This antibody Fv is aimed at the glutathione binding-like protein of Acinetobacter baumannii; the stretch used may be one domain of it.

Target: LIPKSSSFERYEMMSLLSIISMDIHKNFSAFFYKEKIDSWIEVSKHKLSRSFDFIENKLQSNQYLNGNEISIADFYFFVMLHWCDYFSIDLEKWPKILNLKYNLGKRSSVQEVLKFESSIVL

The starting design pairs a heavy and a light chain, each numbered sequentially from its own first residue.

Starting design: VH: QVQLQQPGAELVKPGASVKLSCKASGYIDEWAFIHWVKQRPGRGLEWIGRILHWNGFTAYNEKFKSKATLTVDKPSSTAYMALSSLTSADSAVYYCARQSEPRPSYFEYWGQGTTLTVSS VL: QAVVTQESALTTSPGETVTLTCRSSTGAVTTENTANWVQEKPDHLFTGLIGGTDKRVPGVPARFSGSLIGDKAALTITGGQTEDEAIYFCALRYNIRYVFGGGTKLTVL

Modelled complex:
Amino acid sequence: LIPKSSSFERYEMMSLLSIISMDIHKNFSAFFYKEKIDSWIEVSKHKLSRSFDFIENKLQSNQYLNGNEISIADFYFFVMLHWCDYFSIDLEKWPKILNLKYNLGKRSSVQEVLKFESSIVL
Amino acid sequence: QVQLQQPGAELVKPGASVKLSCKASGYIDEWAFIHWVKQRPGRGLEWIGRILHWNGFTAYNEKFKSKATLTVDKPSSTAYMALSSLTSADSAVYYCARQSEPRPSYFEYWGQGTTLTVSS
Amino acid sequence: QAVVTQESALTTSPGETVTLTCRSSTGAVTTENTANWVQEKPDHLFTGLIGGTDKRVPGVPARFSGSLIGDKAALTITGGQTEDEAIYFCALRYNIRYVFGGGTKLTVL
């Protein structure tokens, strides 16, 4: 039996969520730490930059991370991009990611996620 | 209620450096930003940069990147802006302003400004 | 480099509604630009009015409201008062940086 198209799309979304969790979210630990440890910050910035390079190339002309349909991966990624604002991580180098951030930020559902995230980030 | 305290005036010579202070009274959320803004007579406002109170992450206006250095001293709740290689073009009023938590994002509290005069 | 443009001056009368605008050289202003409105009164008295496009700073009178109108951010003063005579600056966020407009001098006659 040949896997259906929806099964492939499901695997693609799970792969995106794994990348965001392990290769992006995890690397914010240094920024949330109560002390600024310069060497840890620099390593974390480098790893974030590599992950953003990968995402930038993967986006190409797609409207969202998993193609033309918004998914939970876009919401999670948007929270990570919001943290970039907070920690002054310059996204100028990744114009497609900036464009995605712009388009996601217009949505009311994304604005609801930001309200919830703000109440948690104490 | 937060108040931002700045010295009223500073007089310095061309080529020197100066360190302007912005002391917060009352509670400062660790996740607040302190912004620095330049105002020259008859000219609008220029955003210089901001610093995260938490651990000192900064963003700068490219125009000021080599001119200004922002720091924070958490124990004293004081933000600083160092200006180097001063010229008469640096003569201005400099404000600090507190931006509340990222949401909602307002410039809620402003200092009264420090008048910097660069004169021989 | 982005340029933020405001009307240089506007005149209104007590009780009238006036709208100030804030335009970006890079395109339409959106909620991502987190438009901020700041009032300057004599002796360098700066007061925050609006942030995040439409969120009123606590304590700011309800006659002040922020919005997006067309491609611009807007500050609307509904039923203006004589004490509203001031200079109004907008600030727009671009990524991690901010740009102020040139300011609008509002005269209330």

In the starting model, the heavy chain covers an aromatic patch on the target. W31 in CDR-H1 lies against target F32, Y86, F87 and L122, and F57 in CDR-H2 against F31, K36, I41 and F87. Beside them, heavy R50 hydrogen-bonds to the backbone of target D85. The light chain takes the neighboring loop, where I96 packs on target S88, I89 and D90, and R97 forms salt bridges with D90 and E92. Light E32 pairs with target K101, and light R93 with D85. Every structure here is predicted, and every change in binding is a computational model's score of a predicted interface; nothing has been measured. In each trial, edits are made to the best design so far, called the reference.

The first trial makes two heavy-chain edits, L52->N in CDR-H2 and R103->Y in CDR-H3. Our model estimates that L52->N with R103->Y boosts binding, and the pair becomes the new reference. L52 packs on target F87; N52 instead hydrogen-bonds to the backbone of Y86 and packs on that residue. R103 gives up its packing on L114, and Y103 only grazes Q111. The whole pose shifts, bringing heavy W31 onto H82. A likely reason is that asparagine can form a hydrogen bond that leucine's side chain cannot, though the edits are not separated.

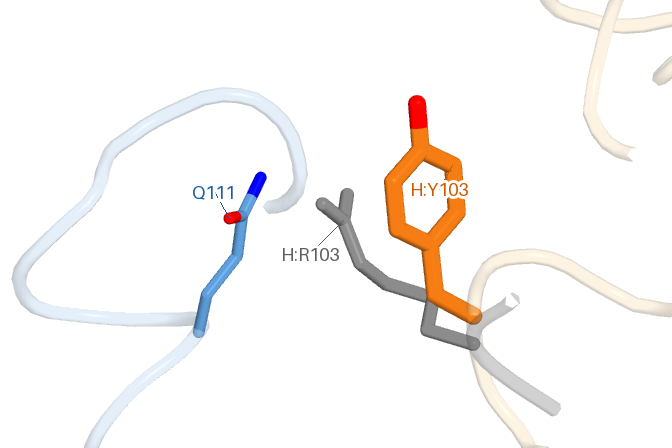
Heavy R103->Y near target Q111, with the old side chain in gray, the new one in orange and the target's residues in blue. The close-ups each come from a single predicted structure, whose polar contacts are dashed; the description keeps to bonds found in a majority of the models.

The second trial edits CDR-L3 twice, light R93->Q and light N95->S. With both in place, the target is predicted to be engaged about as well as by the reference, which stays. R93 has a salt bridge with target D85 but also sits near the like charge of K101; Q93 has neither and makes only slight contact with D85. S95 keeps N95's hydrogen bond to D90 and adds one to the backbone of L91. The lost charge pair and the new hydrogen bond may roughly offset each other.

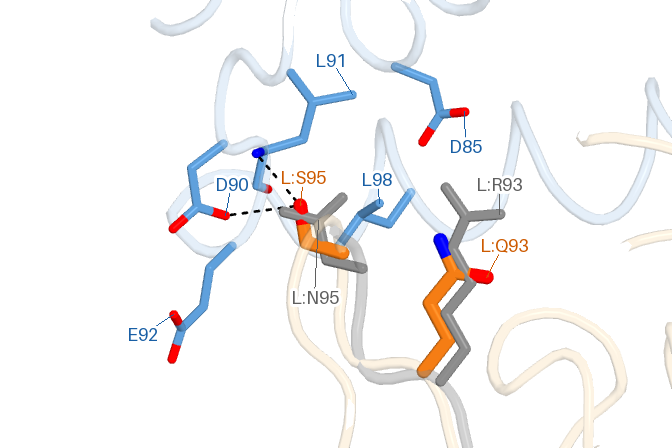
Light R93->Q and N95->S, with target D85, D90, L91, E92 and L98.

The third trial pairs heavy E30->F in CDR-H1 with heavy P102->Y in CDR-H3. With the reference as the baseline, this pair lowers predicted affinity by a large margin and is dropped. On paper the contacts grow: F30 packs on target F32 and F87, while Y102 reaches H82, W83, Y86, E117 and S118. But heavy W31 leaves H82, and N52 loses its hydrogen bond to Y86. Perhaps the bulk of the new rings disturbs neighboring contacts, but the contacts alone don't account for so large a drop.

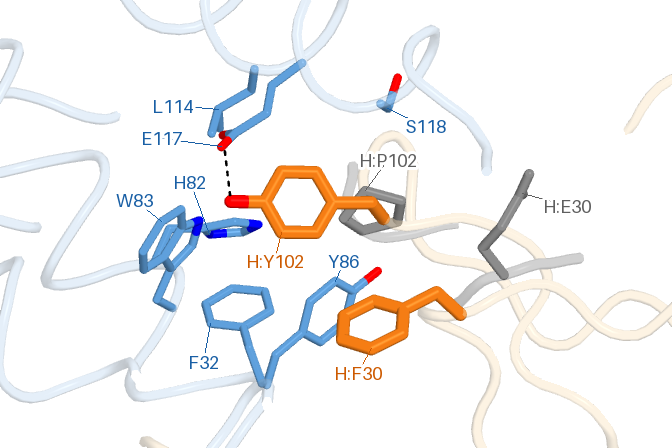
Heavy E30->F and P102->Y, with target F32, H82, W83, Y86, L114, E117 and S118.

The fourth trial changes neighbors in CDR-H2, heavy G56->E and heavy F57->I. After these edits, the predicted affinity is lower, and the reference stands. The backbone of G56 hydrogen-bonds to target K36, a bond that E56 lacks. F57 fills a space between F31, K36, I41 and F87, whereas I57 keeps only F31. Isoleucine is smaller and has no aromatic ring, which probably leaves that space poorly filled.

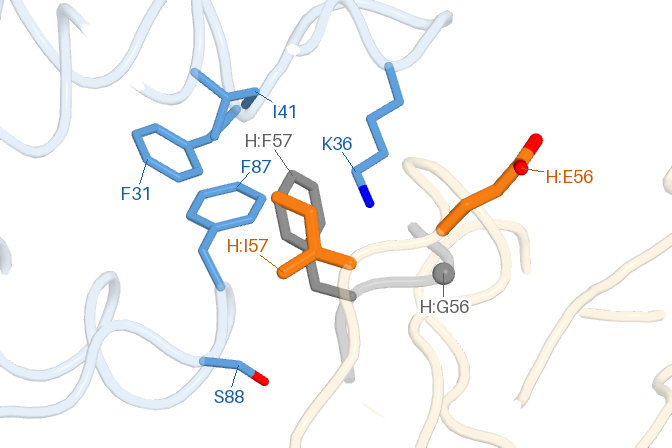
Heavy G56->E and F57->I, with target F31, K36, I41, F87 and S88.

The fifth trial makes heavy F33->L in CDR-H1 and heavy A59->G in CDR-H2. The F33->L, A59->G variant is predicted to bind the target far worse, so neither edit is kept. F33 packs on target Y86, while A59 lies just within reach of S88. The variant cannot be placed with confidence, so its new contacts can't be read. Leucine's lack of an aromatic ring to set against Y86 may contribute.

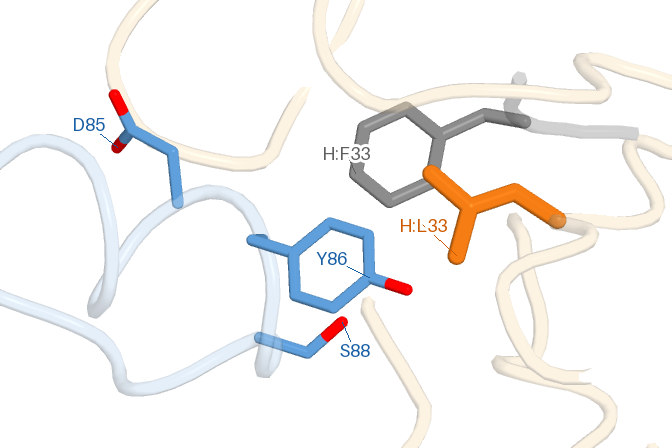
Heavy F33->L, with target D85, Y86 and S88.

The sixth trial combines heavy W31->F, heavy Y103->L and light E32->V, the last in CDR-L1. Our model estimates that the three together do not change binding appreciably, and the reference is retained. F31 keeps W31's packing on target H82 and Y86 and adds S118. L103 packs on G105, and V32 holds E32's place against Y102. Phenylalanine, still aromatic and nonpolar, plausibly does much of tryptophan's work.

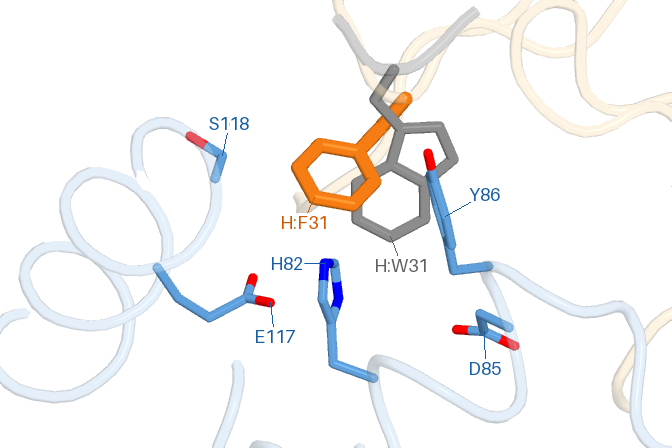
Heavy W31->F, with target H82, D85, Y86, E117 and S118.

The seventh trial makes heavy W54->K in CDR-H2 and light Y94->S in CDR-L3. With these edits in place, the target is predicted to be engaged better than by the reference, and they are carried forward. W54 has only a marginal contact with target Y86, while K54 packs on L122. Y94 has no lasting contact, and S94 comes only slightly near E92. The long hydrocarbon part of lysine can lie against leucine, a possible source of the gain, though the pair is not separated.

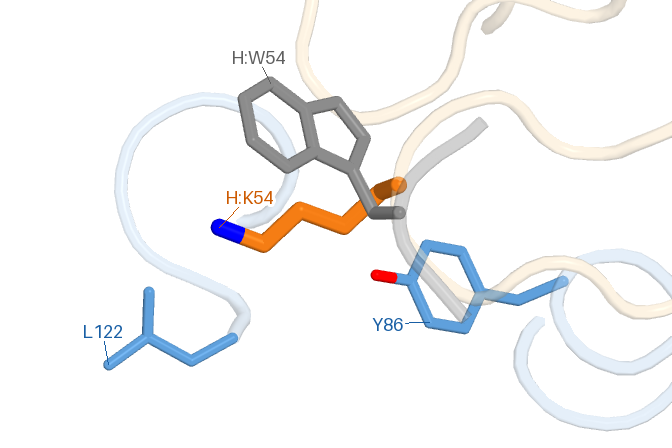
Heavy W54->K, with target Y86 and L122.

The eighth trial tests heavy N52->F and light E32->N. Against the new reference as the baseline, the pair lowers predicted affinity, and it is set aside. N52's hydrogen bond to the backbone of target Y86 disappears; F52 packs on Y86 and F87 instead. E32 hydrogen-bonds to the backbone of N99, whereas N32 only packs on Y102. Heavy R50 also loses its salt bridge with D85. Phenylalanine's side chain cannot replace asparagine's hydrogen bond, which fits the result.

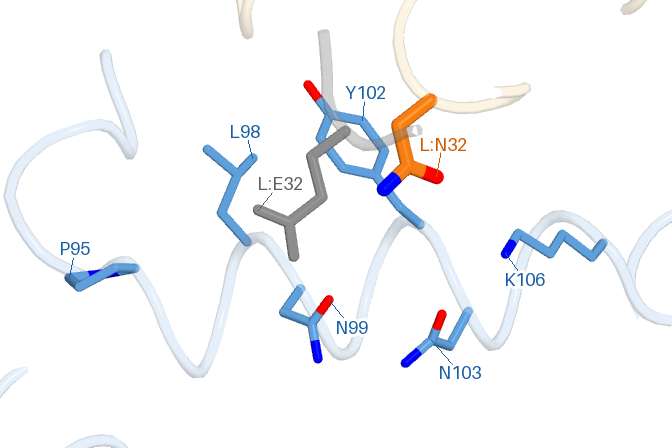
Light E32->N, with target P95, L98, N99, Y102, N103 and K106.

The ninth trial makes heavy R50->K and heavy F57->D, both in CDR-H2. After these edits, the predicted affinity is far lower, and the reference is unchanged. R50 bonds to the backbone of target D85, forms a salt bridge with its side chain and hydrogen-bonds to S88; F57 packs on F31, K36, I41 and F87. The variant's placement is too uncertain to show what replaces them. A charged aspartate is probably a poor substitute for phenylalanine among mostly nonpolar neighbors, but R50->K may share the blame.

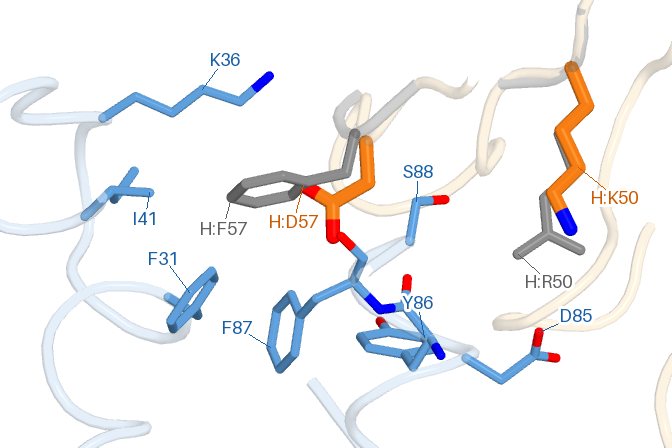
Heavy R50->K and F57->D, with target F31, K36, I41, D85, Y86, F87 and S88.

The tenth trial pairs heavy Y103->I with light N95->L. The Y103->I, N95->L variant is predicted to bind the target far worse and goes no further. In the reference, Y103 packs on target Y102, and N95 on L91 and L98. No reliable pose emerges for the variant. Leucine could suit L91 and L98, but it gives up the polarity that can serve nearby D90, one possible reason for the loss.

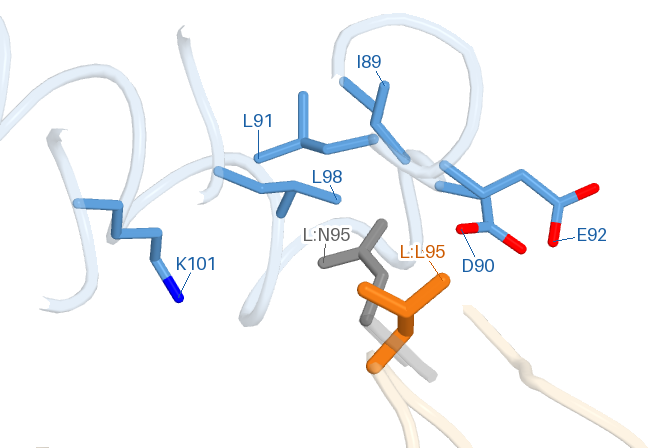
Light N95->L, with target I89, D90, L91, E92, L98 and K101.

The eleventh trial makes heavy W31->D and light I96->Y. Our model estimates that the two together greatly diminish binding, and the reference remains. W31 packs on target H82 and Y86, and I96 on S88 and D90; neither replacement can be located confidently. Aspartate has no ring to offer Y86, a likely handicap, while tyrosine may be too large for isoleucine's place.

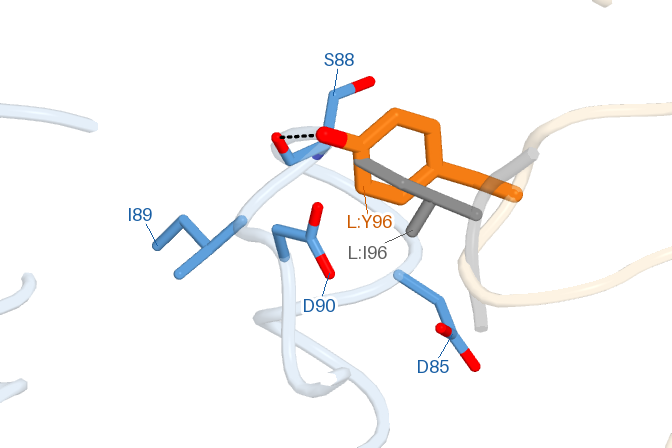
Light I96->Y, with target D85, S88, I89 and D90.

The twelfth trial joins heavy G56->I to light R97->V in CDR-L3. With both in place, the target is predicted to be engaged far worse than by the reference, so both are discarded. The backbone hydrogen bond from G56 to target K36 and the salt bridge from R97 to D90 both vanish, and neither new residue makes a lasting contact. Uncharged valine cannot pair with D90, which probably explains part of the loss.

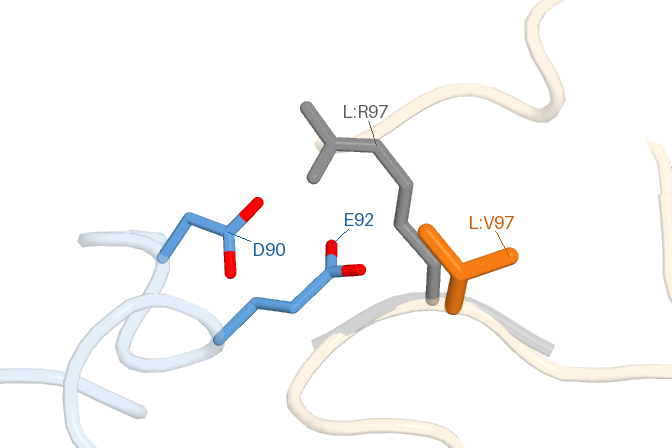
Light R97->V, with target D90 and E92.

The thirteenth trial makes heavy Y103->R and light E32->Y. With the reference as the baseline, the pair keeps predicted affinity about level, and the reference stays put. R103 gives up packing on target Y102 and sits near the like charge of K101. Y32 packs on L98, N99 and Y102, but without E32's hydrogen bond to N99. Salt bridges to D85 from heavy R50 and light R93 also drop out. The added aromatic packing may compensate, though the contacts don't fully explain the even result.

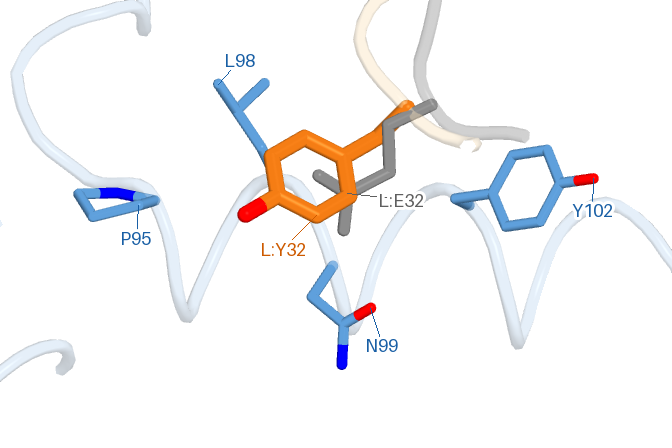
Light E32->Y, with target P95, L98, N99 and Y102.

The fourteenth trial makes heavy G56->S and light I96->F. After these edits, the predicted affinity is far lower, and the reference holds. S56 lacks G56's backbone hydrogen bond to target K36. F96 keeps I96's contacts with S88 and D90 and even adds I89, yet heavy R50 and N52 lose their bonds to D85 and Y86. Phenylalanine's greater bulk may strain the fit, but the culprit cannot be isolated.

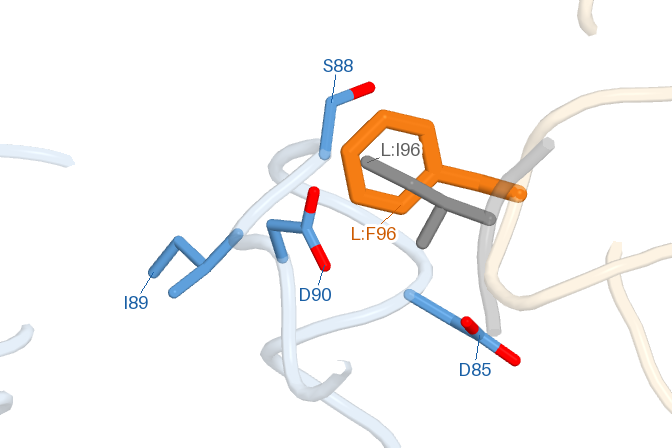
Light I96->F, with target D85, S88, I89 and D90.

The fifteenth trial pairs heavy A59->K with heavy Y103->N. The A59->K, Y103->N variant is predicted to bind the target far worse, and it is not adopted. K59 gains a salt bridge with target D90, and the backbone of N103 hydrogen-bonds to Q111, while Y103's packing on Y102 is lost. That loss is a weak explanation, since Y103->R also gives it up without a predicted penalty. The contacts leave this drop unexplained.

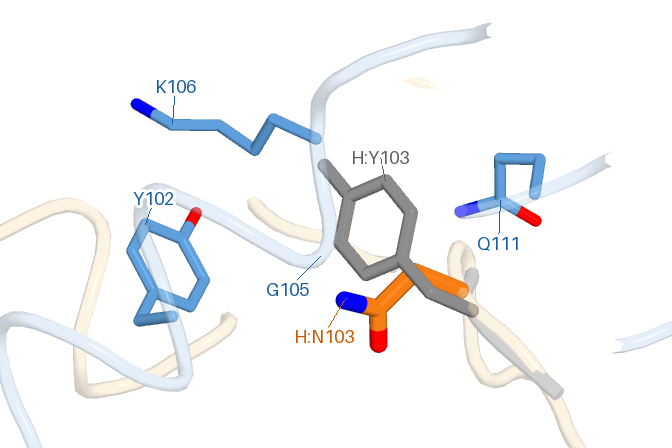
Heavy Y103->N, with target Y102, G105, K106 and Q111.

The sixteenth trial combines heavy A32->Y with light E32->T and light N95->S. Our model estimates that the trio boosts binding, and it becomes the reference. Heavy Y32 makes no lasting contact. Light T32 exchanges E32's hydrogen bond to N99 for packing on target P95, L98 and N99. S95 hydrogen-bonds to D90 and to the backbone of L91. Elsewhere, heavy K54 gains a hydrogen bond to the backbone of L122. Uncharged threonine may suit P95 and L98 better than glutamate does, but the gain belongs to the trio.

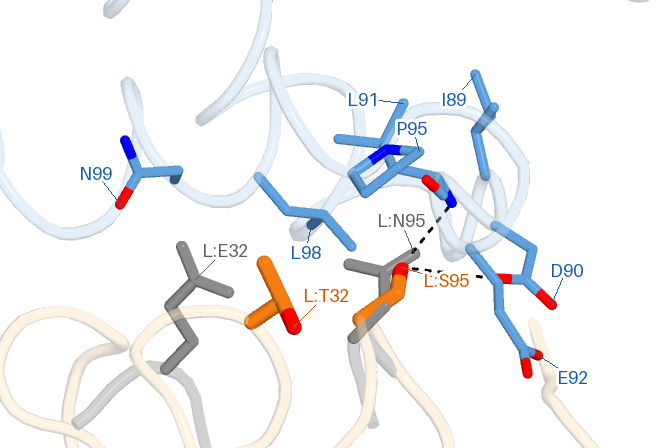
Light E32->T and N95->S, with target I89, D90, L91, E92, P95, L98 and N99.

The seventeenth trial makes heavy Y103->T and light I96->M. With these in place, the target is predicted to be engaged far worse than by the reference, and they are rejected. Y103 now packs on target F78, K101, G105 and L114 and hydrogen-bonds to K101; T103 keeps only G105. M96 retains S88 and D90 and adds I89. Threonine is probably too small to cover tyrosine's ground, though I96->M may also contribute.

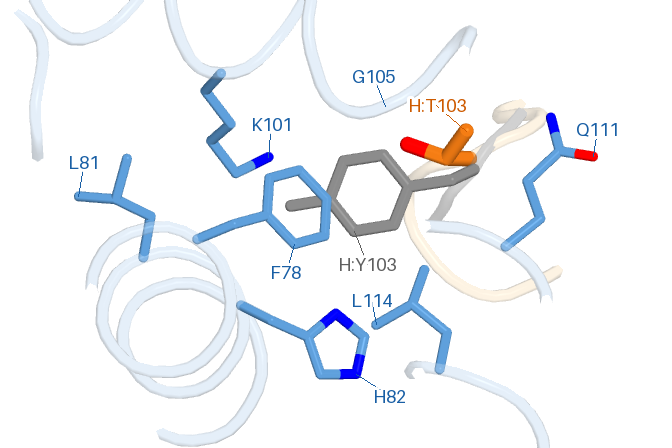
Heavy Y103->T, with target F78, L81, H82, K101, G105, Q111 and L114.

The best design is therefore the one from the sixteenth trial, predicted to bind far better than the start. It carries heavy A32->Y, L52->N, W54->K and R103->Y, with light E32->T, Y94->S and N95->S.

Final design: VH: QVQLQQPGAELVKPGASVKLSCKASGYIDEWYFIHWVKQRPGRGLEWIGRINHKNGFTAYNEKFKSKATLTVDKPSSTAYMALSSLTSADSAVYYCARQSEPYPSYFEYWGQGTTLTVSS VL: QAVVTQESALTTSPGETVTLTCRSSTGAVTTTNTANWVQEKPDHLFTGLIGGTDKRVPGVPARFSGSLIGDKAALTITGGQTEDEAIYFCALRSSIRYVFGGGTKLTVL

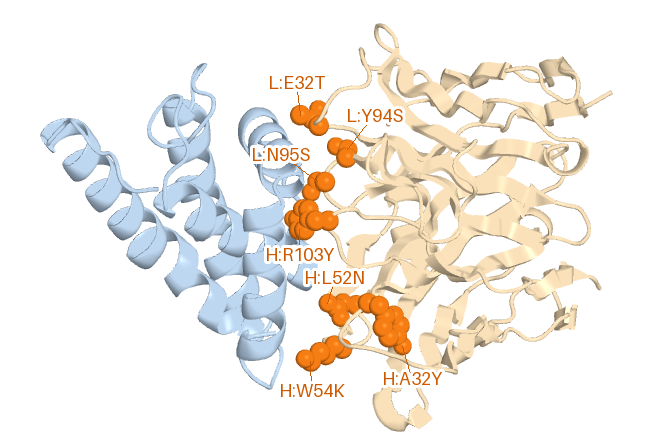
The whole final complex, with the target in pale blue, the binder in pale orange and the side chains that differ from the start as orange spheres.

What the predictions favor is an aromatic heavy-chain core flanked by well-placed polar contacts. Heavy F57 should stay a large aromatic, since both isoleucine and aspartate accompany losses. Heavy 31 accepts tryptophan or phenylalanine, while aspartate appears in a failed pair. Asparagine at heavy 52, bonding to the backbone of target Y86, looks better than leucine or phenylalanine. Heavy R50 is worth keeping for D85, and G56 for its backbone bond to K36: glutamate, isoleucine and serine at 56 all lose that bond in weaker variants.

On the light chain, R97 supplies a positive charge for target D90, and position 95 favors a small polar residue, serine or asparagine, over leucine. I96 is best left alone, as tyrosine, phenylalanine and methionine all feature in large losses, even where its contacts survive. Light 32 is more forgiving: valine and tyrosine hold level in their combinations, and threonine belongs to the best design. Heavy 103 is harder to read. Tyrosine serves well and leucine and arginine are tolerated, but isoleucine, asparagine and threonine all come with steep drops. Nearly all these lessons rest on edits made together, so each is a lead to test singly. New contacts alone are no guarantee either: heavy P102->Y and A59->K both gain them in variants predicted to bind far worse.